# A nanobody against a MerR family regulator

The target is a MerR family transcriptional regulator from Actinomycetota, possibly just one domain of it. The binding site lies mainly on helices, where hydrophobic side chains sit among acidic and polar ones, and takes in a loop near the N-terminus.

Target sequence: MSRKDDARTFLISVAAELAGMHAQTLRTYDRLGLVSPQRTSGGGRRYSQHDVDLLREVQRLSQDEGVNLAGIKRIIELTNQVEALQARVAELSAEVEQLRKPSTALVLWQPGARRAR

Starting nanobody (VHH, 125 residues): EVQLVESGGGLVQPGGSLRLSCAASGFDSIFYSYSWVRQAPGKGLEWVATINGLGRYTYYVDSVKGRFTISRDNAKKSLYLQMNSLRAEDTAVYYCARRKLGDLYPGDLDGIDHRGQGTLVTVSS

All structures and effects on binding here are computed predictions, not measurements. Numbering runs sequentially along each chain, without an antibody scheme, and residues belong to the binder unless marked as the target's. Each mutant is made from, and compared with, the current lead, initially the starting nanobody.

## CDR2 and CDR3 along the target's helices

Q: The backbone of L54 (CDR2) hydrogen-bonds to target H50, and that of D103 (CDR3) to target Q86. How does L54->I + D103->K change binding?

A: It sharply erodes predicted binding. No reliable pose emerges, so the effects of branching near the backbone at 54 and reversing the charge at 103 cannot be separated.

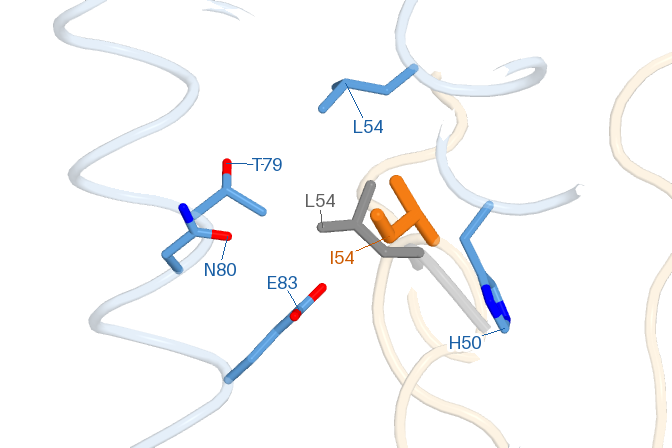
L54->I near target H50, T79 and E83, with the old side chain gray, the new one orange and target residues blue. In every panel, a dashed line is a polar contact in that particular model; the description keeps to bonds found in a majority of the models.

Q: L104 in CDR3 rests against target L85. True or false: the L104->H mutant and the current lead bind about equally?

A: False; it is predicted to bind far worse. It cannot be placed with confidence. Polar histidine is probably a poor partner for the target's leucine.

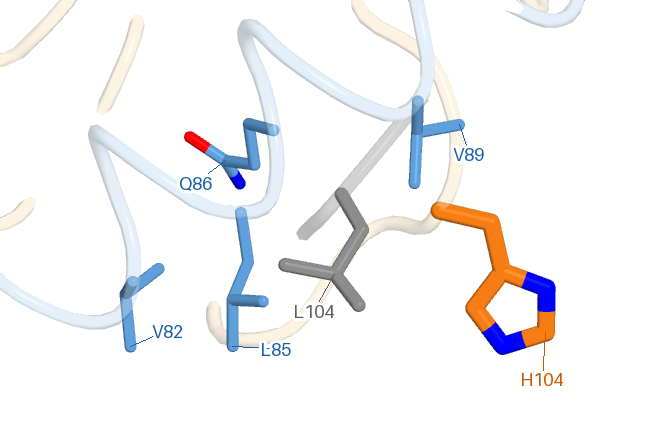
L104->H beside target V82, L85, Q86 and V89.

Q: N52 in CDR2 lies against target E83. How would you rate N52->H?

A: Very harmful, the prediction suggests. H52 still meets target E83 and adds a hydrogen bond to target Q86, but I30 loses contact with target L54. The larger ring may nudge the binder out of position.

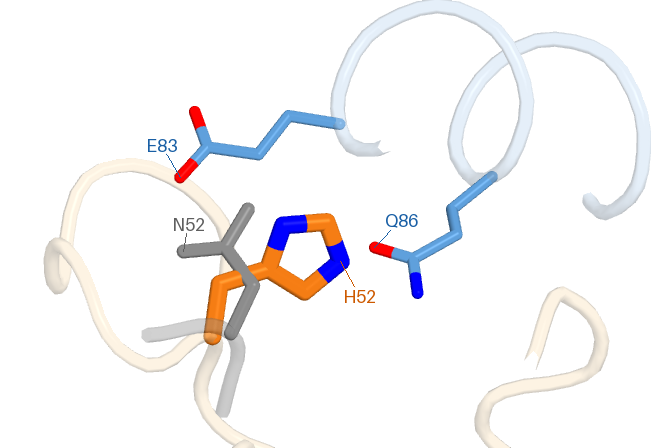
N52->H beside target E83 and Q86.

Q: In CDR2, I51 has no lasting target contact, while the L54 backbone bonds to target H50. Does I51->V + L54->H improve on the current lead?

A: No, predicted binding declines. H54 hydrogen-bonds to target E83 in place of target H50. R56 loses its bonds to target N80 and E83, and Y57 leaves target M1. Histidine may be rearranging the loop, though this pair does not isolate it.

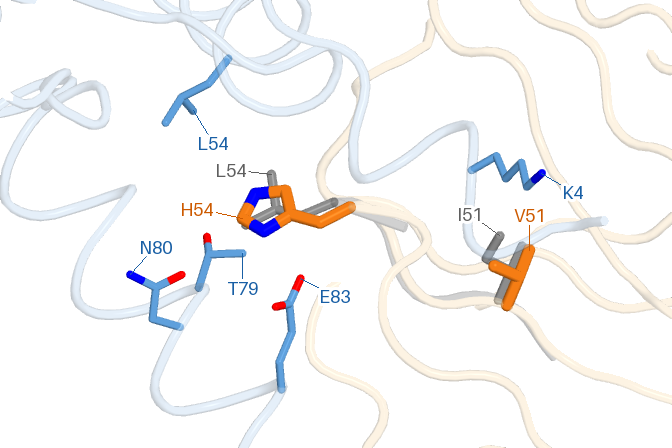
I51->V + L54->H near target L54, T79, N80 and E83.

Q: D108 in CDR3 makes no consistent contact with the target. Briefly, what does D108->W do?

A: It leaves predicted binding about as it is. Tryptophan finds no lasting partner either, which probably explains why so drastic a swap matters so little.

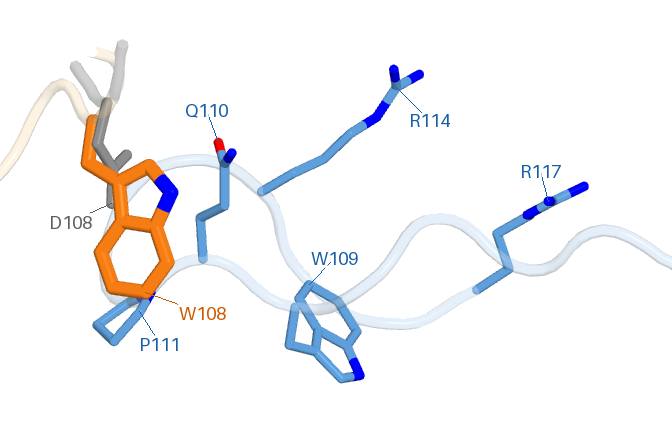
D108->W with target W109, Q110, P111, R114 and R117.

## Around target E57, E83 and Q86

Q: S29 (CDR1) grazes target E57, and G53 (CDR2) grazes target E83. True or false: S29->D + G53->D binds about as well as the current lead?

A: False; computed binding is far worse, with no dependable pose. Each edit puts a negative charge near a target glutamate, so repulsion is plausible, as is strain from replacing glycine. Neither edit is isolated.

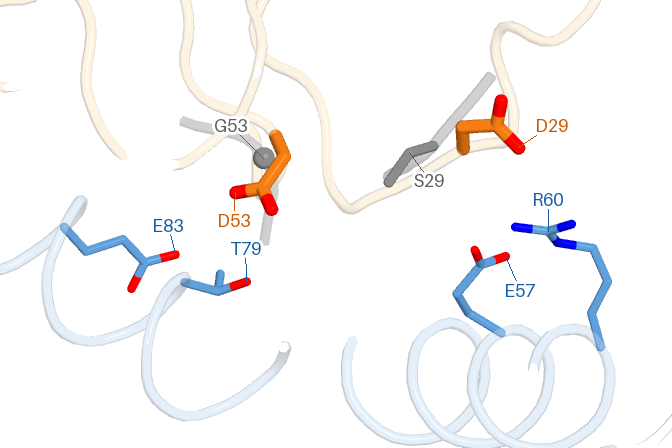
S29->D + G53->D near target E57, R60, T79 and E83.

Q: D103 hydrogen-bonds to target Q86 through its backbone. How does D103->N rate?

A: Neutral, by prediction. N103 keeps the same bond, which presumably has no need of a negatively charged side chain.

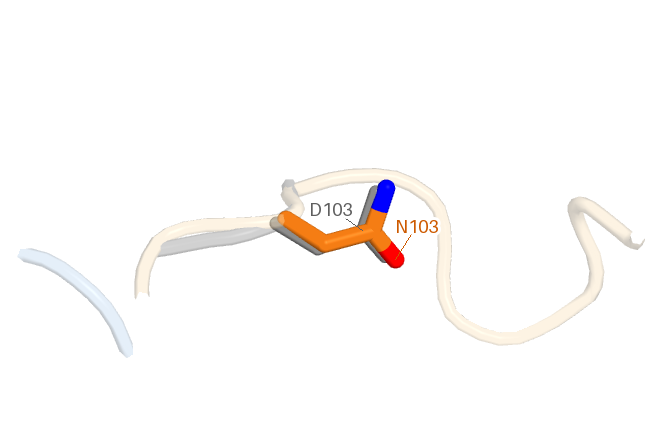
D103->N, with no target residue near enough to be drawn.

## The target's N-terminus and the helix through A90

Q: Y59 in CDR2 sits against target M1 and A90. Compared with the current lead, does Y59->R bind better?

A: No, modelled binding declines. R59 only brushes target A90, while I30 loses target L54, N52 loses target E83, and R56 loses its bond to target N80. Flexible, charged arginine probably cannot replace the ring's flat surface.

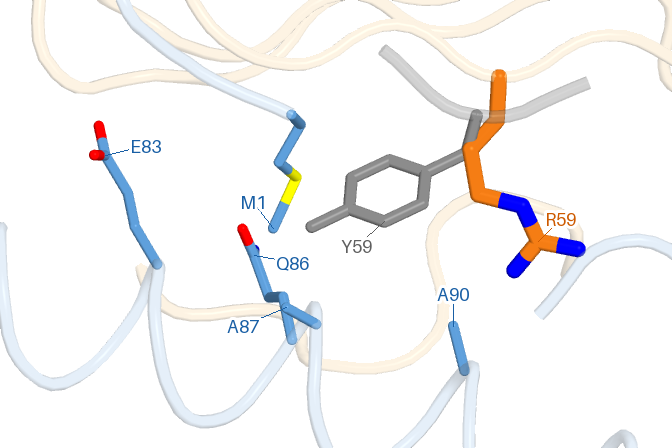
Y59->R near target M1, A87 and A90.

Q: Y105 in CDR3 leans on target V89. How does Y105->I affect binding?

A: Predicted binding stays about level. I105 hardly reaches target V89 and R56 loses its bonds to target N80 and E83, while F31 gains target I76. These changes may cancel out, or the lost contacts may be worth little.

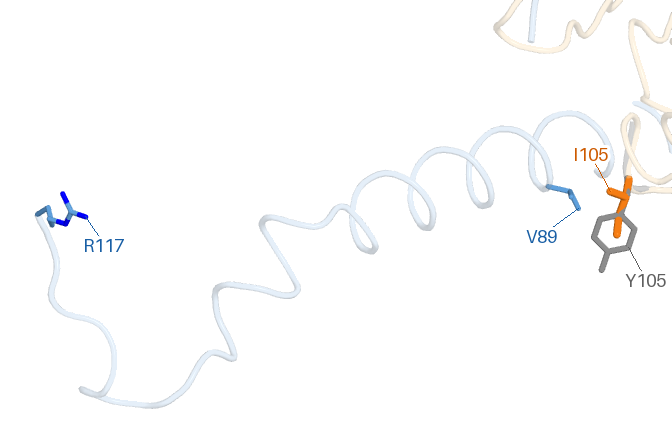
Y105->I with target V89 and R117.

Q: R56 in CDR2 pairs backbones with target K4, touches target H50, hydrogen-bonds to target N80 and forms a salt bridge with target E83. True or false: R56->A binds about as well as the current lead?

A: False; it is predicted to bind better and becomes the current lead. A56 merely skims target S2, but F31 gains target L61 and I76, and N52 hydrogen-bonds to target Q86. Removing the long arginine may let the binder settle more snugly, trading polar contacts for hydrophobic burial.

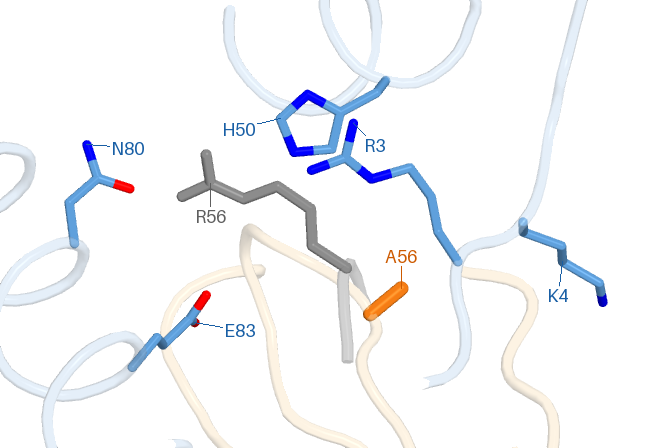
R56->A near target K4, H50, N80 and E83.

## CDR1 and the CDR2 turn

Q: S33 in CDR1 lightly touches target Q86. How would you rate S33->F in the current lead, which now carries A56?

A: It is expected to be very harmful. No trustworthy pose remains, perhaps because a phenyl ring cannot fit where serine sits.

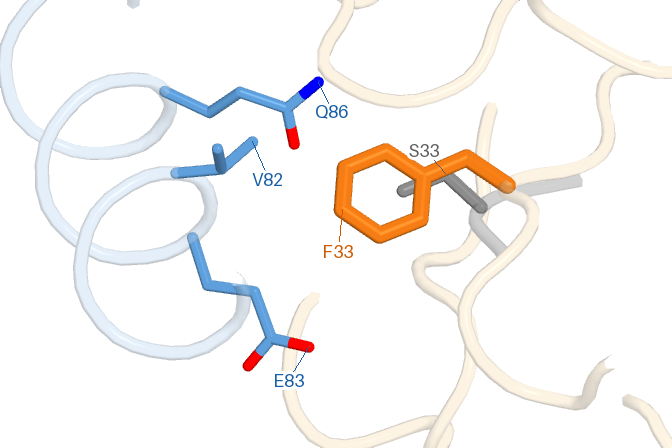
S33->F beside target V82, E83 and Q86.

Q: The backbone of G55 in CDR2 hydrogen-bonds to target E83. Does G55->I improve binding?

A: No, predicted binding falls steeply, and the binder's placement becomes uncertain. The turn probably needs glycine's small size or backbone freedom to approach the glutamate.

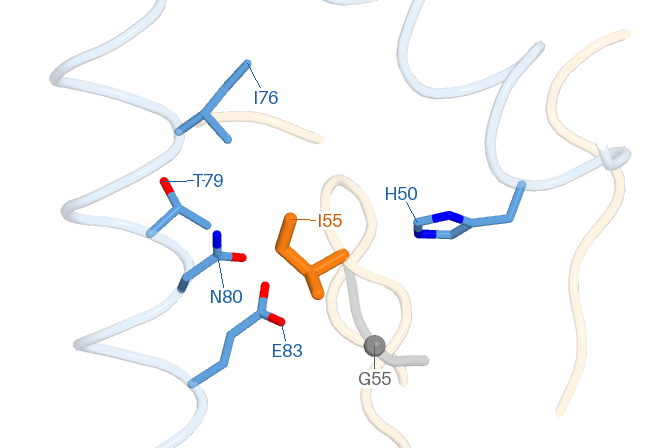
G55->I near target H50, I76, T79, N80 and E83.

Q: Binder L54 now bonds through its backbone to target H50 and E83 and nestles against target L54, I76 and T79. What does L54->H do on its own?

A: It erodes modelled binding. H54 engages only target E83, while F31 loses target L61 and I76, and L104 loses target V82. Histidine seems ill suited to leucine's largely nonpolar niche, which could also account for the earlier result with I51->V.

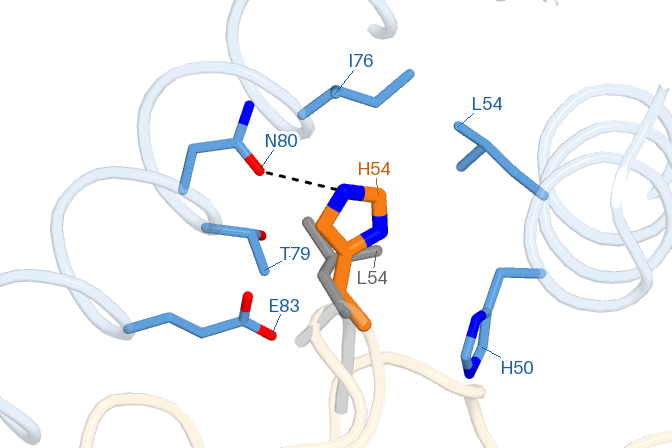
Binder L54->H among target H50, L54, I76, T79 and E83.

## The rim: target R60, A87, V89 and A90

Q: Y59 now contacts target A87 and A90, hydrogen-bonding to the former's backbone, and Y105 contacts target V89. True or false: Y59->T + Y105->M roughly matches the current lead?

A: False; predicted binding is far worse. T59 loses steady contact and M105 just grazes target V89. L54 and Y57 gain contacts, but I30 and F31 lose hydrophobic ones. The two rings may help brace the binder, though their contributions cannot be separated here.

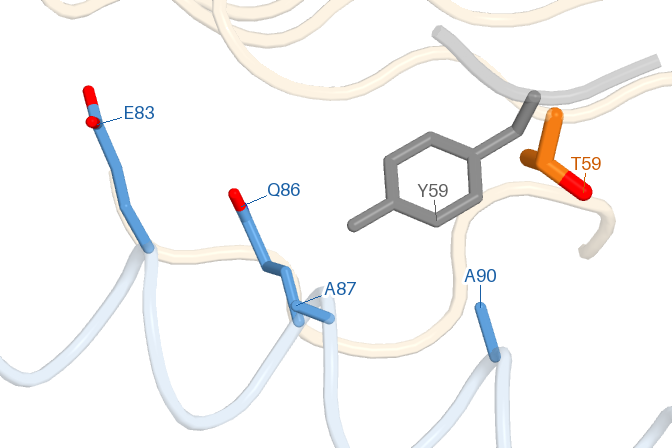
Y59->T near target E83, Q86, A87 and A90.

Q: D28 in CDR1 brushes target R60, and Y59 meets target A87 and A90. How does D28->E + Y59->I rate?

A: Harmful, according to the prediction. E28 only skims target E57 and R60. I59 keeps target A90 but loses target A87, which Y57 now touches, and L104 leaves target V82. Losing tyrosine's reach and hydrogen bond is a plausible cause, although neither edit is tested alone.

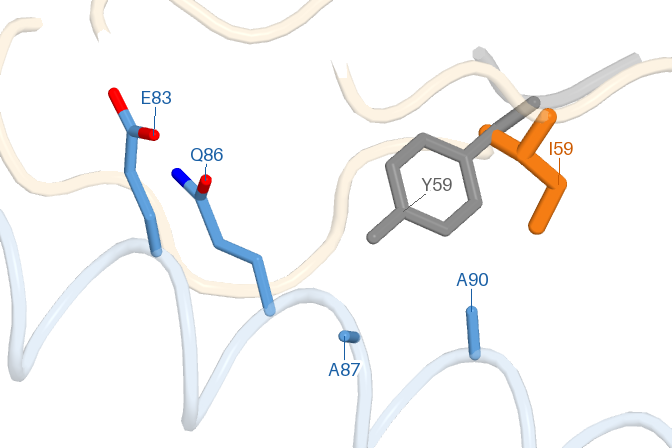
Y59->I beside target A87 and A90.

Q: D28 lies at the edge of target R60, and Y105 rests on target V89. Does D28->W + Y105->F improve on the current lead?

A: Yes, predicted binding improves, and both edits join R56->A in the current lead. W28 only brushes target E57, and F105 keeps target V89. These contacts do not explain the gain, and neither edit can be credited alone.

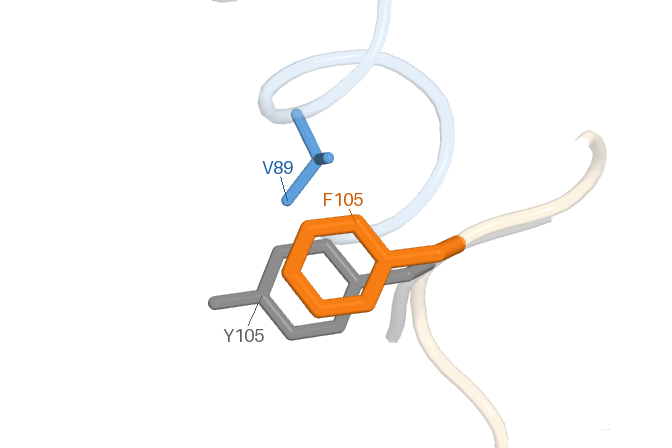
Y105->F beside target V89.

## The hydrophobic patch and its polar neighbors

Q: F31 in CDR1 sits among target L54, E57, L61, I75, I76 and T79. How does F31->I change binding?

A: It greatly weakens predicted binding. The pose shifts, leaving I31 in faint contact with target I75 and T79. S33 gains a bond to target Q86, but I30, G55 and L104 lose contacts. Isoleucine is hydrophobic too, yet probably too short to span this patch.

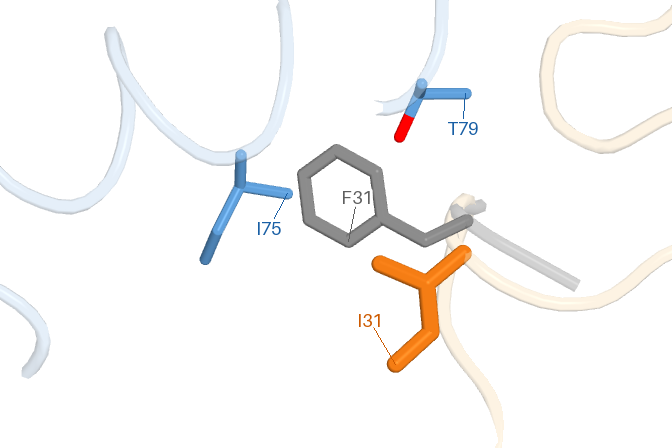
F31->I near target I75 and T79, with the old binder laid onto the new pose.

Q: N52 touches target E83 and hydrogen-bonds to target Q86, while A56 now rests on target K4. True or false: N52->G + A56->R and the current lead bind about equally?

A: False; the mutant is predicted to bind worse. G52 and R56 make only glancing contacts, and G55 loses its bond to target E83, though S33 gains one to target Q86. Losing the amide and restoring arginine's bulk may both contribute.

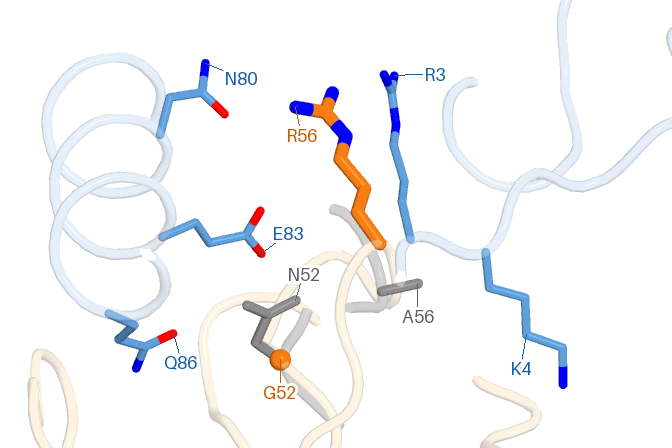
N52->G + A56->R near target K4, N80, E83 and Q86.

## What the interface asks of a binder

The best design overall carries D28->W + R56->A + Y105->F. It is predicted to bind far better than the starting nanobody, with moderate confidence in the modelled interface.

Final sequence: EVQLVESGGGLVQPGGSLRLSCAASGFWSIFYSYSWVRQAPGKGLEWVATINGLGAYTYYVDSVKGRFTISRDNAKKSLYLQMNSLRAEDTAVYYCARRKLGDLFPGDLDGIDHRGQGTLVTVSS

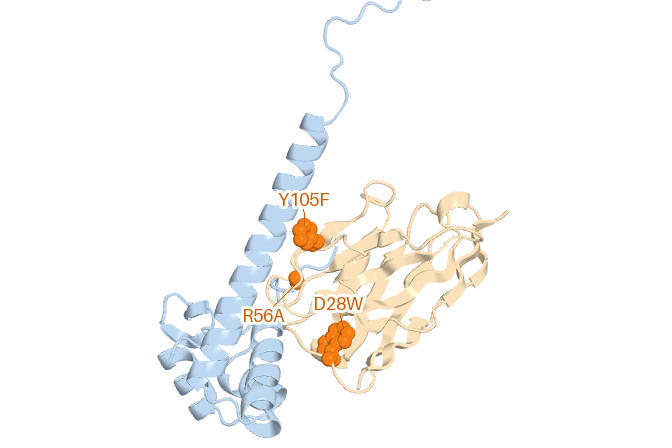
The final complex, with the target pale blue, the binder pale orange and the side chains that differ from the start as orange spheres.

The predictions favor hydrophobic anchors along the target's helices: phenylalanine at 31, beside I30, for the patch around target L54, L61, I75 and I76; leucine at 54 against target I76 and T79; and leucine at 104 against target V82 and L85. Tyrosine is preferred at 59, where it reaches target A90 and bonds to the backbone of target A87.

Around target E83 and Q86, they favor a compact CDR2, with asparagine at 52, alanine at 56, and glycines at 53 and 55 offering backbone hydrogen bonds. Positions 103, 105 and 108 each tolerate some change, while W28 and F105 are supported only as a pair.

The predictions argue against histidine at 52, 54 or 104, bulk at 33 or 55, a smaller side chain at 31, arginine at 56 or 59 and, more tentatively, new acids facing target E57 and E83.